Q: The target is the DUF371 domain-containing protein from Geoglobus.

Target sequence: MMSGTVTDEIHAKGHENITARHRTTLEVTKDAEITPRGDCIVGVRADKSVKDLNEEIKRRIREGAELKISLILPDYGKKITFHAAGSEKLELTHPTDVVIRKSDYTCPRTLGIHSEIASADIDREFADLLRDRKTTVILRIEV

Starting nanobody, numbered sequentially: EVQLVESGGGLVQAGGSLRLSCVASGIIVSRAIMAWYRQPPGNERDWVATILGDTKYYADSVKGRFTVSRDNAKNTLYLQMNSLEPEDTATYYCWDMSDDIWGQGTLVTVSS

Here is the predicted structure of the unmutated complex.
Amino acid sequence: MMSGTVTDEIHAKGHENITARHRTTLEVTKDAEITPRGDCIVGVRADKSVKDLNEEIKRRIREGAELKISLILPDYGKKITFHAAGSEKLELTHPTDVVIRKSDYTCPRTLGIHSEIASADIDREFADLLRDRKTTVILRIEV
Amino acid sequence: EVQLVESGGGLVQAGGSLRLSCVASGIIVSRAIMAWYRQPPGNERDWVATILGDTKYYADSVKGRFTVSRDNAKNTLYLQMNSLEPEDTATYYCWDMSDDIWGQGTLVTVSS
């Protein structure tokens, strides 16, 4: 291993239908439109999915590295940081979605497991800021 | 080893201008999400401005009066503060939001 941590960022936007009330997952998606039934979603119109992350980050995640994950709202100077785990079972192949799970369930959308938080754990003031299509939401990943 | 060092604070009359600097070492300012916060005496820190790539964000209370910028060659973040008001009196902090690193602060006092 030649260097310290490796990072990548996913730039997304808020949406008026974001509720952030899912008890076990948190999601960012390239999809432009959602309904309130998508209660794990905290960002839409993302510029990247799990498939699009840089290859070194994917490699470390598949080796089981710990992920340090931040949701950043630069419009408001606000940030939430939490941790999740990588796993050899993570495919990181889905073309549109990024899902972070409290459980150890894996699928092509899954970025990390054993997450410290899900969307319902986000402070309500922070979550309310996500209900605006103009809000910039950055998912920063560091391994 | 990572440091953010603010400077440029001081005493200024209302209506005046100051430029704050935040010199970074151990990080690359142009690759980070950088912000300015301020802490008025006896109060909590308030967000002032963020710079992310070429995009700049401002708190409503400072829009049109303050400008955040950076000089990549000097690895330095700036806050240009114009039309200063007594309510702008605070210790101003530079924050690397990406890496969660804060500077020591620089005091700005605006007198009437």

A: All structures and changes in binding here are predictions, not measurements.

Q: What does the nanobody mutation D100E do in CDR3?

A: Predicted affinity falls. Aspartate only grazes target K79, while the longer glutamate packs against it and forms a salt bridge. However, binder S98 loses its backbone hydrogen bond to target R140, and binder D99 its salt bridge there.

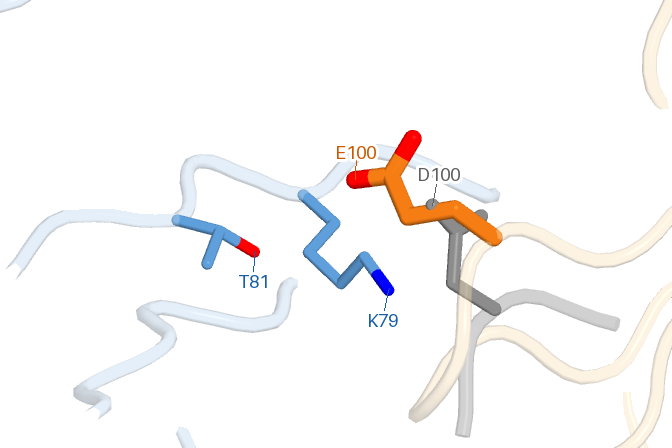
D100E near target K79 and T81, with the old side chain gray, the new one orange and target residues blue. These views use one predicted model apiece and draw its polar contacts as dashes; only those that persist from model to model count as bonds in the text.

Q: And L52V, in CDR2?

A: Predicted affinity rises, so this becomes the working design. Leucine lies against target H11 and I138; the shorter valine keeps I138 and trades H11 for P74, perhaps a snugger hydrophobic fit. Binder D100 now rests on target K79. The same two R140 bonds disappear, so their loss alone may not explain the previous step.

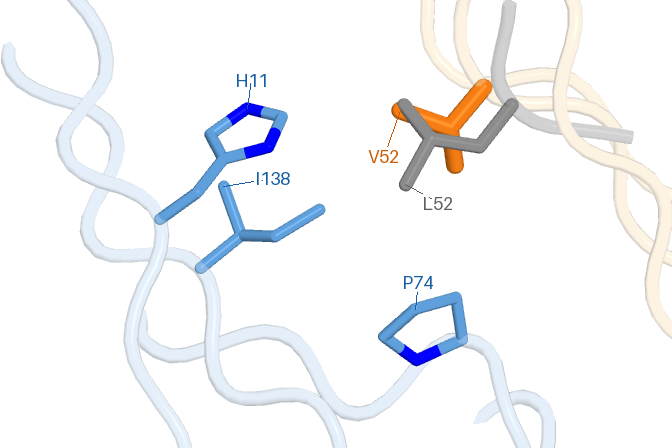
L52V beside target H11, P74 and I138.

Q: What comes of Y57R/W95Y/D99N/D100N?

A: Predicted affinity falls sharply, with no reliable pose. The mutations replace CDR2's ring against target P74 and D75, shrink CDR3's ring against target K79, and neutralize two acids. Their effects cannot be separated.

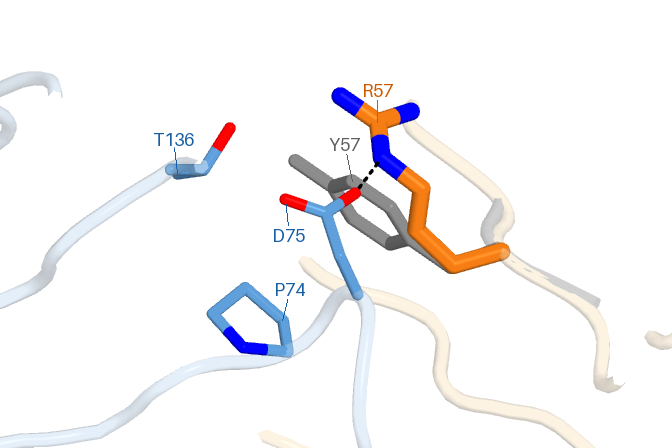
Y57R with target P74, D75 and T136.

Q: How does Y57H fare?

A: It lowers predicted affinity. Histidine still lies against target P74 and D75 and adds a hydrogen bond to D75, while binder D100 slips off target K79. A smaller, more polar ring probably covers the proline less well.

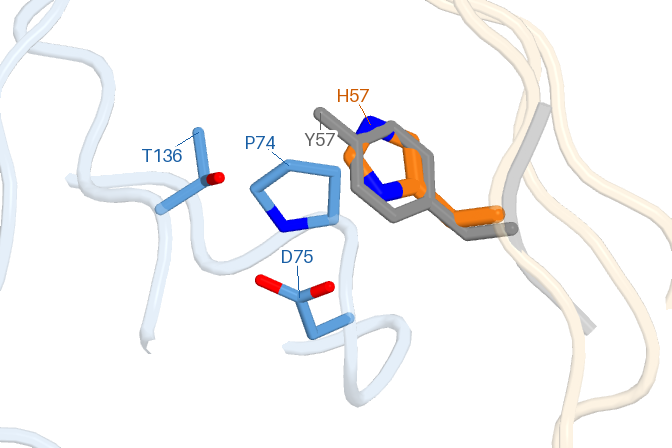
Y57H facing target P74, D75 and T136.

Q: What about R31G/A32H/Y57F/D99Q?

A: Predicted affinity rises, and all four join the working design. Phenylalanine adds target T136 to the P74 and D75 contacts. Glutamine removes a negative charge near target E142, and binder S98 regains its backbone bond to target R140, though binder D100 loses its packing on target K79.

In CDR1, R31 skims target R140 and its replacement glycine skims target E9, while position 32 makes no lasting contact either way. Relief of like-charge repulsion may help, but this step isolates no mutation.

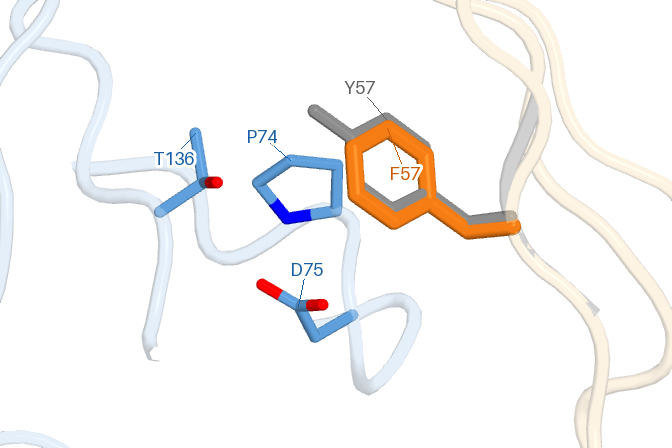
Y57F against target P74, D75 and T136.

Q: What happens with I33M/T50H/S98Y/Q99H?

A: There is a large fall in predicted affinity, and no dependable pose. In the working design, CDR1's I33 sits against target I72 and I138, CDR2's T50 bonds to the target P74 backbone, and CDR3's S98 lies on target R140. Larger side chains may crowd these contacts.

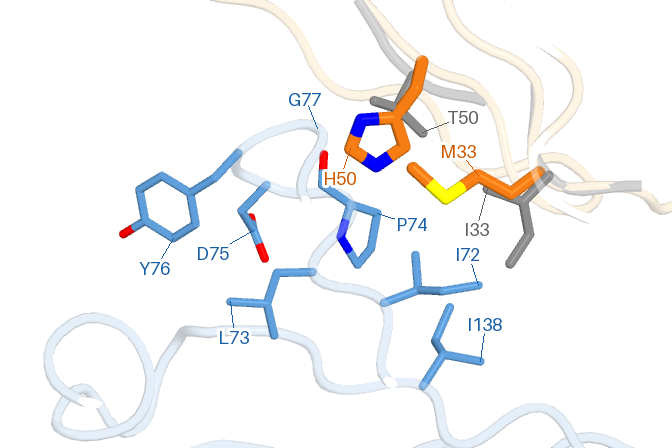
I33M/T50H overlaid on the earlier pose, with target I72 through G77 and I138.

Q: And T50I alone?

A: Predicted affinity falls steeply. Isoleucine still touches target P74 but has no hydroxyl to bond with its backbone. Binder M97 also loses contact with target G77, though binder S98 gains a hydrogen bond to target R140. Threonine's small size and hydroxyl both plausibly matter.

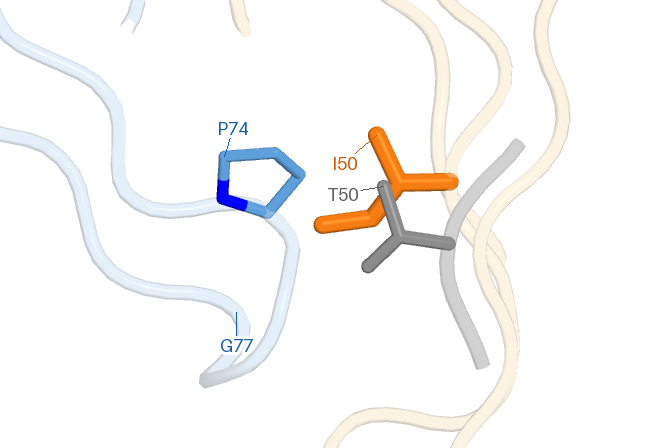
T50I near target P74 and G77.

Q: Where does T50G/V52I/F57W/S98G lead?

A: To much lower predicted affinity, without a trustworthy pose. The glycines strip away side chains that meet target P74 and R140, while isoleucine and tryptophan add bulk around P74. Any of these could contribute.

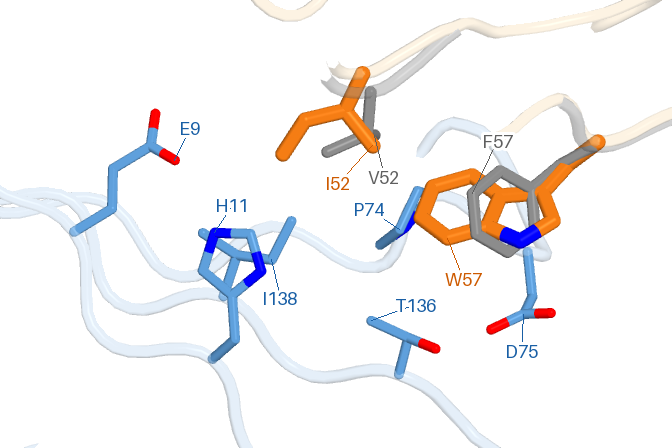
F57W/V52I overlaid on the earlier pose, with target E9, H11, P74, D75, T136 and I138.

Q: What does F57L do?

A: Predicted affinity drops heavily, and no convincing pose emerges. Leucine is hydrophobic too, so the patch formed by target P74, D75 and T136 seems to want a broad, flat ring. Aromatic rings often stack well on proline.

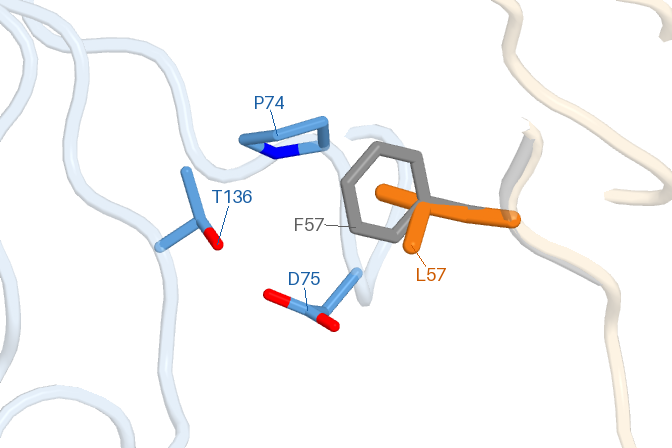
F57L overlaid on the earlier pose, with target P74, D75 and T136.

Q: And F57Y?

A: Predicted affinity holds about level, and the working design keeps phenylalanine. Tyrosine preserves all three contacts and adds a hydrogen bond to target T136, to no clear benefit. This suggests the earlier four-mutation gain came mainly from among R31G, A32H and D99Q.

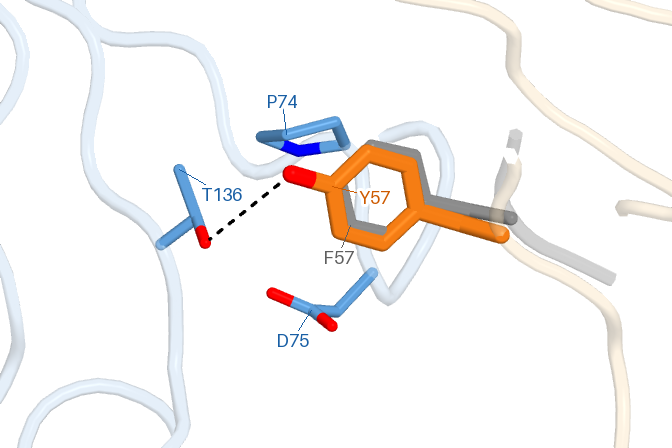
F57Y alongside target P74, D75 and T136.

Q: How about G31D/I33L/T50H/S98K?

A: Predicted affinity falls a long way, and the pose is uncertain. Aspartate would lie near target E9 and lysine near target R140, both like-charge pairings. The T50 hydroxyl also goes, and the side chain against target I72 and I138 changes shape, so no single cause stands out.

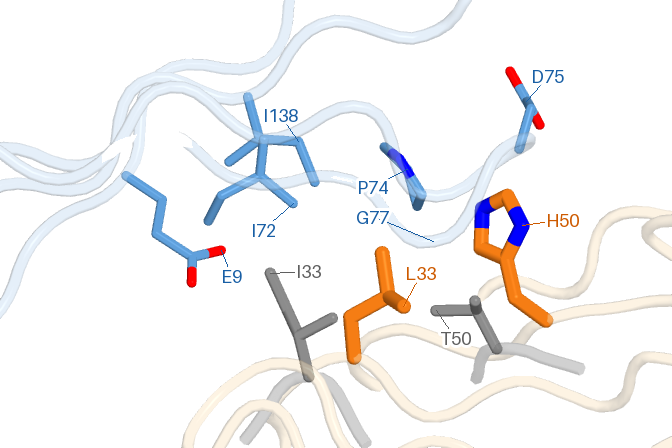
I33L/T50H among target E9, I72, P74, D75, G77 and I138.

Q: What follows from D100G?

A: A steep fall in predicted affinity, with no reliable pose. Aspartate only brushes target K79, so the contacts do not explain this. Glycine might loosen CDR3 or remove a longer-range attraction.

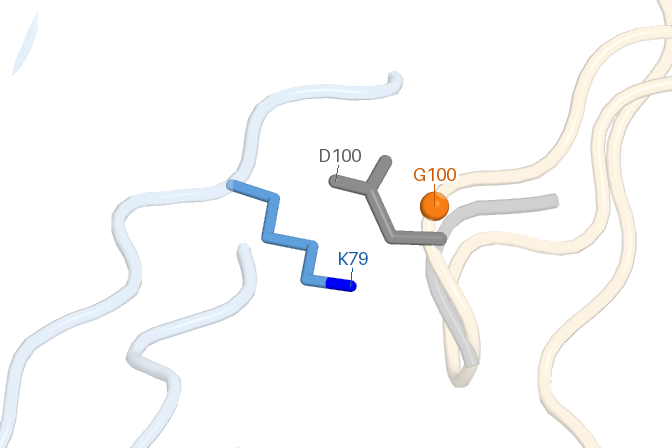
D100G near target K79.

Q: What is the effect of V52L/M97F/S98D/Q99T?

A: Predicted affinity falls markedly. Leucine keeps valine's contacts, though it was the weaker choice earlier. Phenylalanine retains the backbone bond to target K79 but shifts its packing from target K78 to K79. Aspartate swaps serine's backbone bond and packing on target R140 for a salt bridge, and threonine makes no steady contact.

Binder D100 also pairs with target K79, while binder I33 leaves target I138. The new salt bridges apparently cannot offset the disturbed fit.

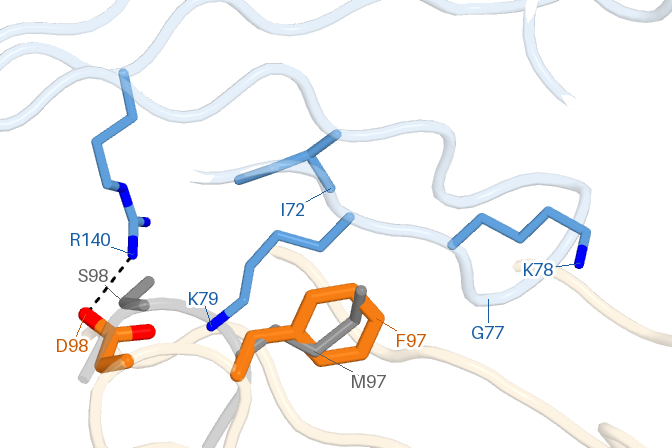
M97F/S98D with target I72, G77, K78, K79 and R140.

Q: And M97D, in CDR3?

A: Predicted affinity falls greatly, leaving no credible pose. Methionine lies across target I72, G77 and K78, with its backbone bonded to K79. Despite the nearby lysines, this spot probably needs a long nonpolar side chain, and a short acid would be costly to bury.

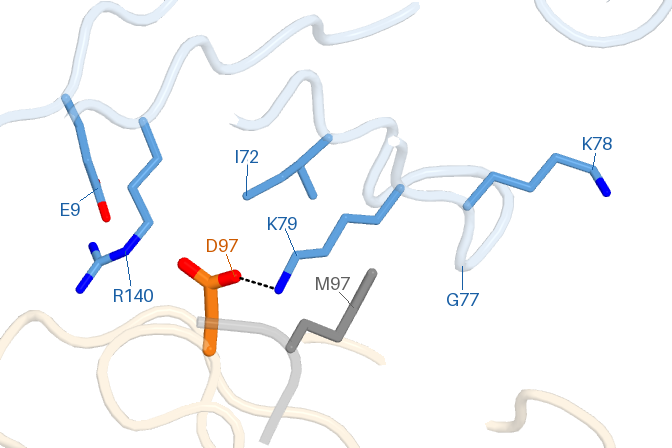
M97D amid target E9, I72, G77, K78, K79 and R140.

Q: What does I33L/T50N/F57L/S98G give?

A: Far lower predicted affinity and an unresolved pose. F57L is already damaging alone, so little can be concluded about the other mutations, which alter contacts with target I72, I138, P74 and R140.

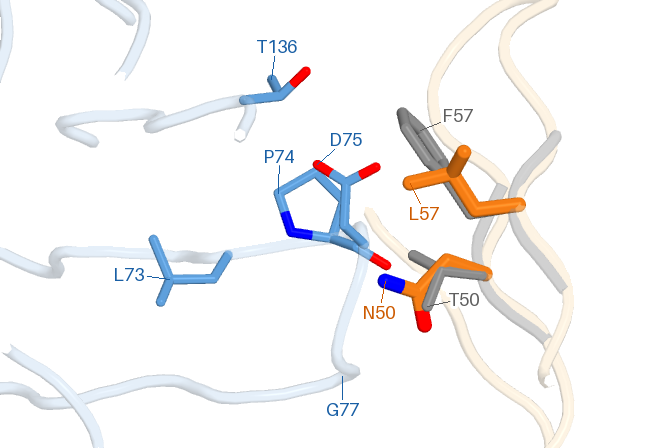
F57L/T50N overlaid on the earlier pose, with target L73, P74, D75, G77 and T136.

Q: And I33E/V52D/S98R/D100Y?

A: Predicted affinity plunges, with no dependable pose. Acids replace two hydrophobic residues against target I72, P74 and I138, arginine would face target R140, and the acid near target K79 goes. Buried charge and repulsion are plausible causes, though neither is isolated.

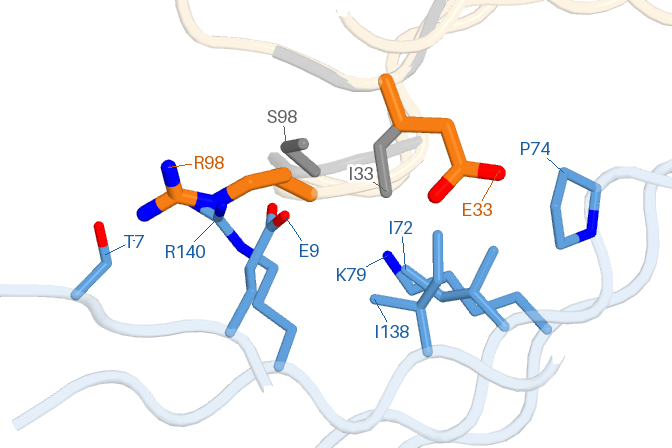
S98R/I33E overlaid on the earlier pose, with target T7, E9, I72, P74, K79, I138 and R140.

Q: Which design is best overall?

A: The one carrying R31G/A32H/L52V/Y57F/D99Q, with a confidently modelled interface and predicted affinity far above the start.

Final sequence: EVQLVESGGGLVQAGGSLRLSCVASGIIVSGHIMAWYRQPPGNERDWVATIVGDTKFYADSVKGRFTVSRDNAKNTLYLQMNSLEPEDTATYYCWDMSQDIWGQGTLVTVSS

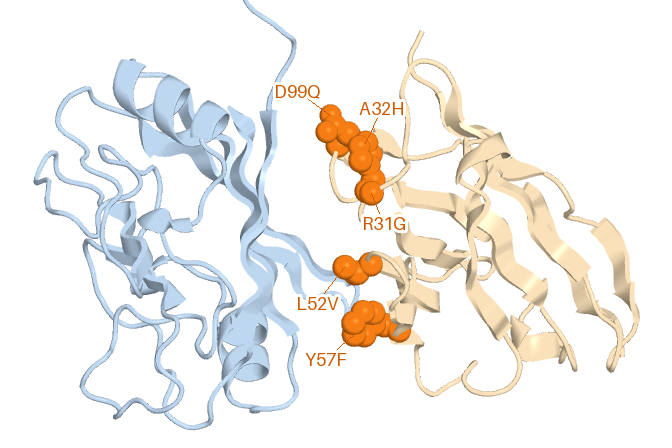
The final complex, with the target pale blue, the binder pale orange and side chains that differ from the start as orange spheres.

Q: What does this target want from a binder?

A: The predictions favor close packing around its P74–Y76 loop and adjoining strands. On the binder, that means phenylalanine or tyrosine at 57, a compact valine at 52, threonine at 50 bonded to the target P74 backbone, and methionine at 97 along target I72, G77 and K78. They also favor keeping D100, for unclear reasons.

The rest of the interface is never tested singly: binder I33 meets target I72 and I138, framework Y37 bonds to the target G77 backbone, framework W47 covers target D75 through G77, binder W95 rests on target K79, and binder S98 holds target R140.

The predictions disfavor losing the ring at 57 or the hydroxyl at 50, putting charge on hydrophobic contacts, and giving up close packing for extra salt bridges.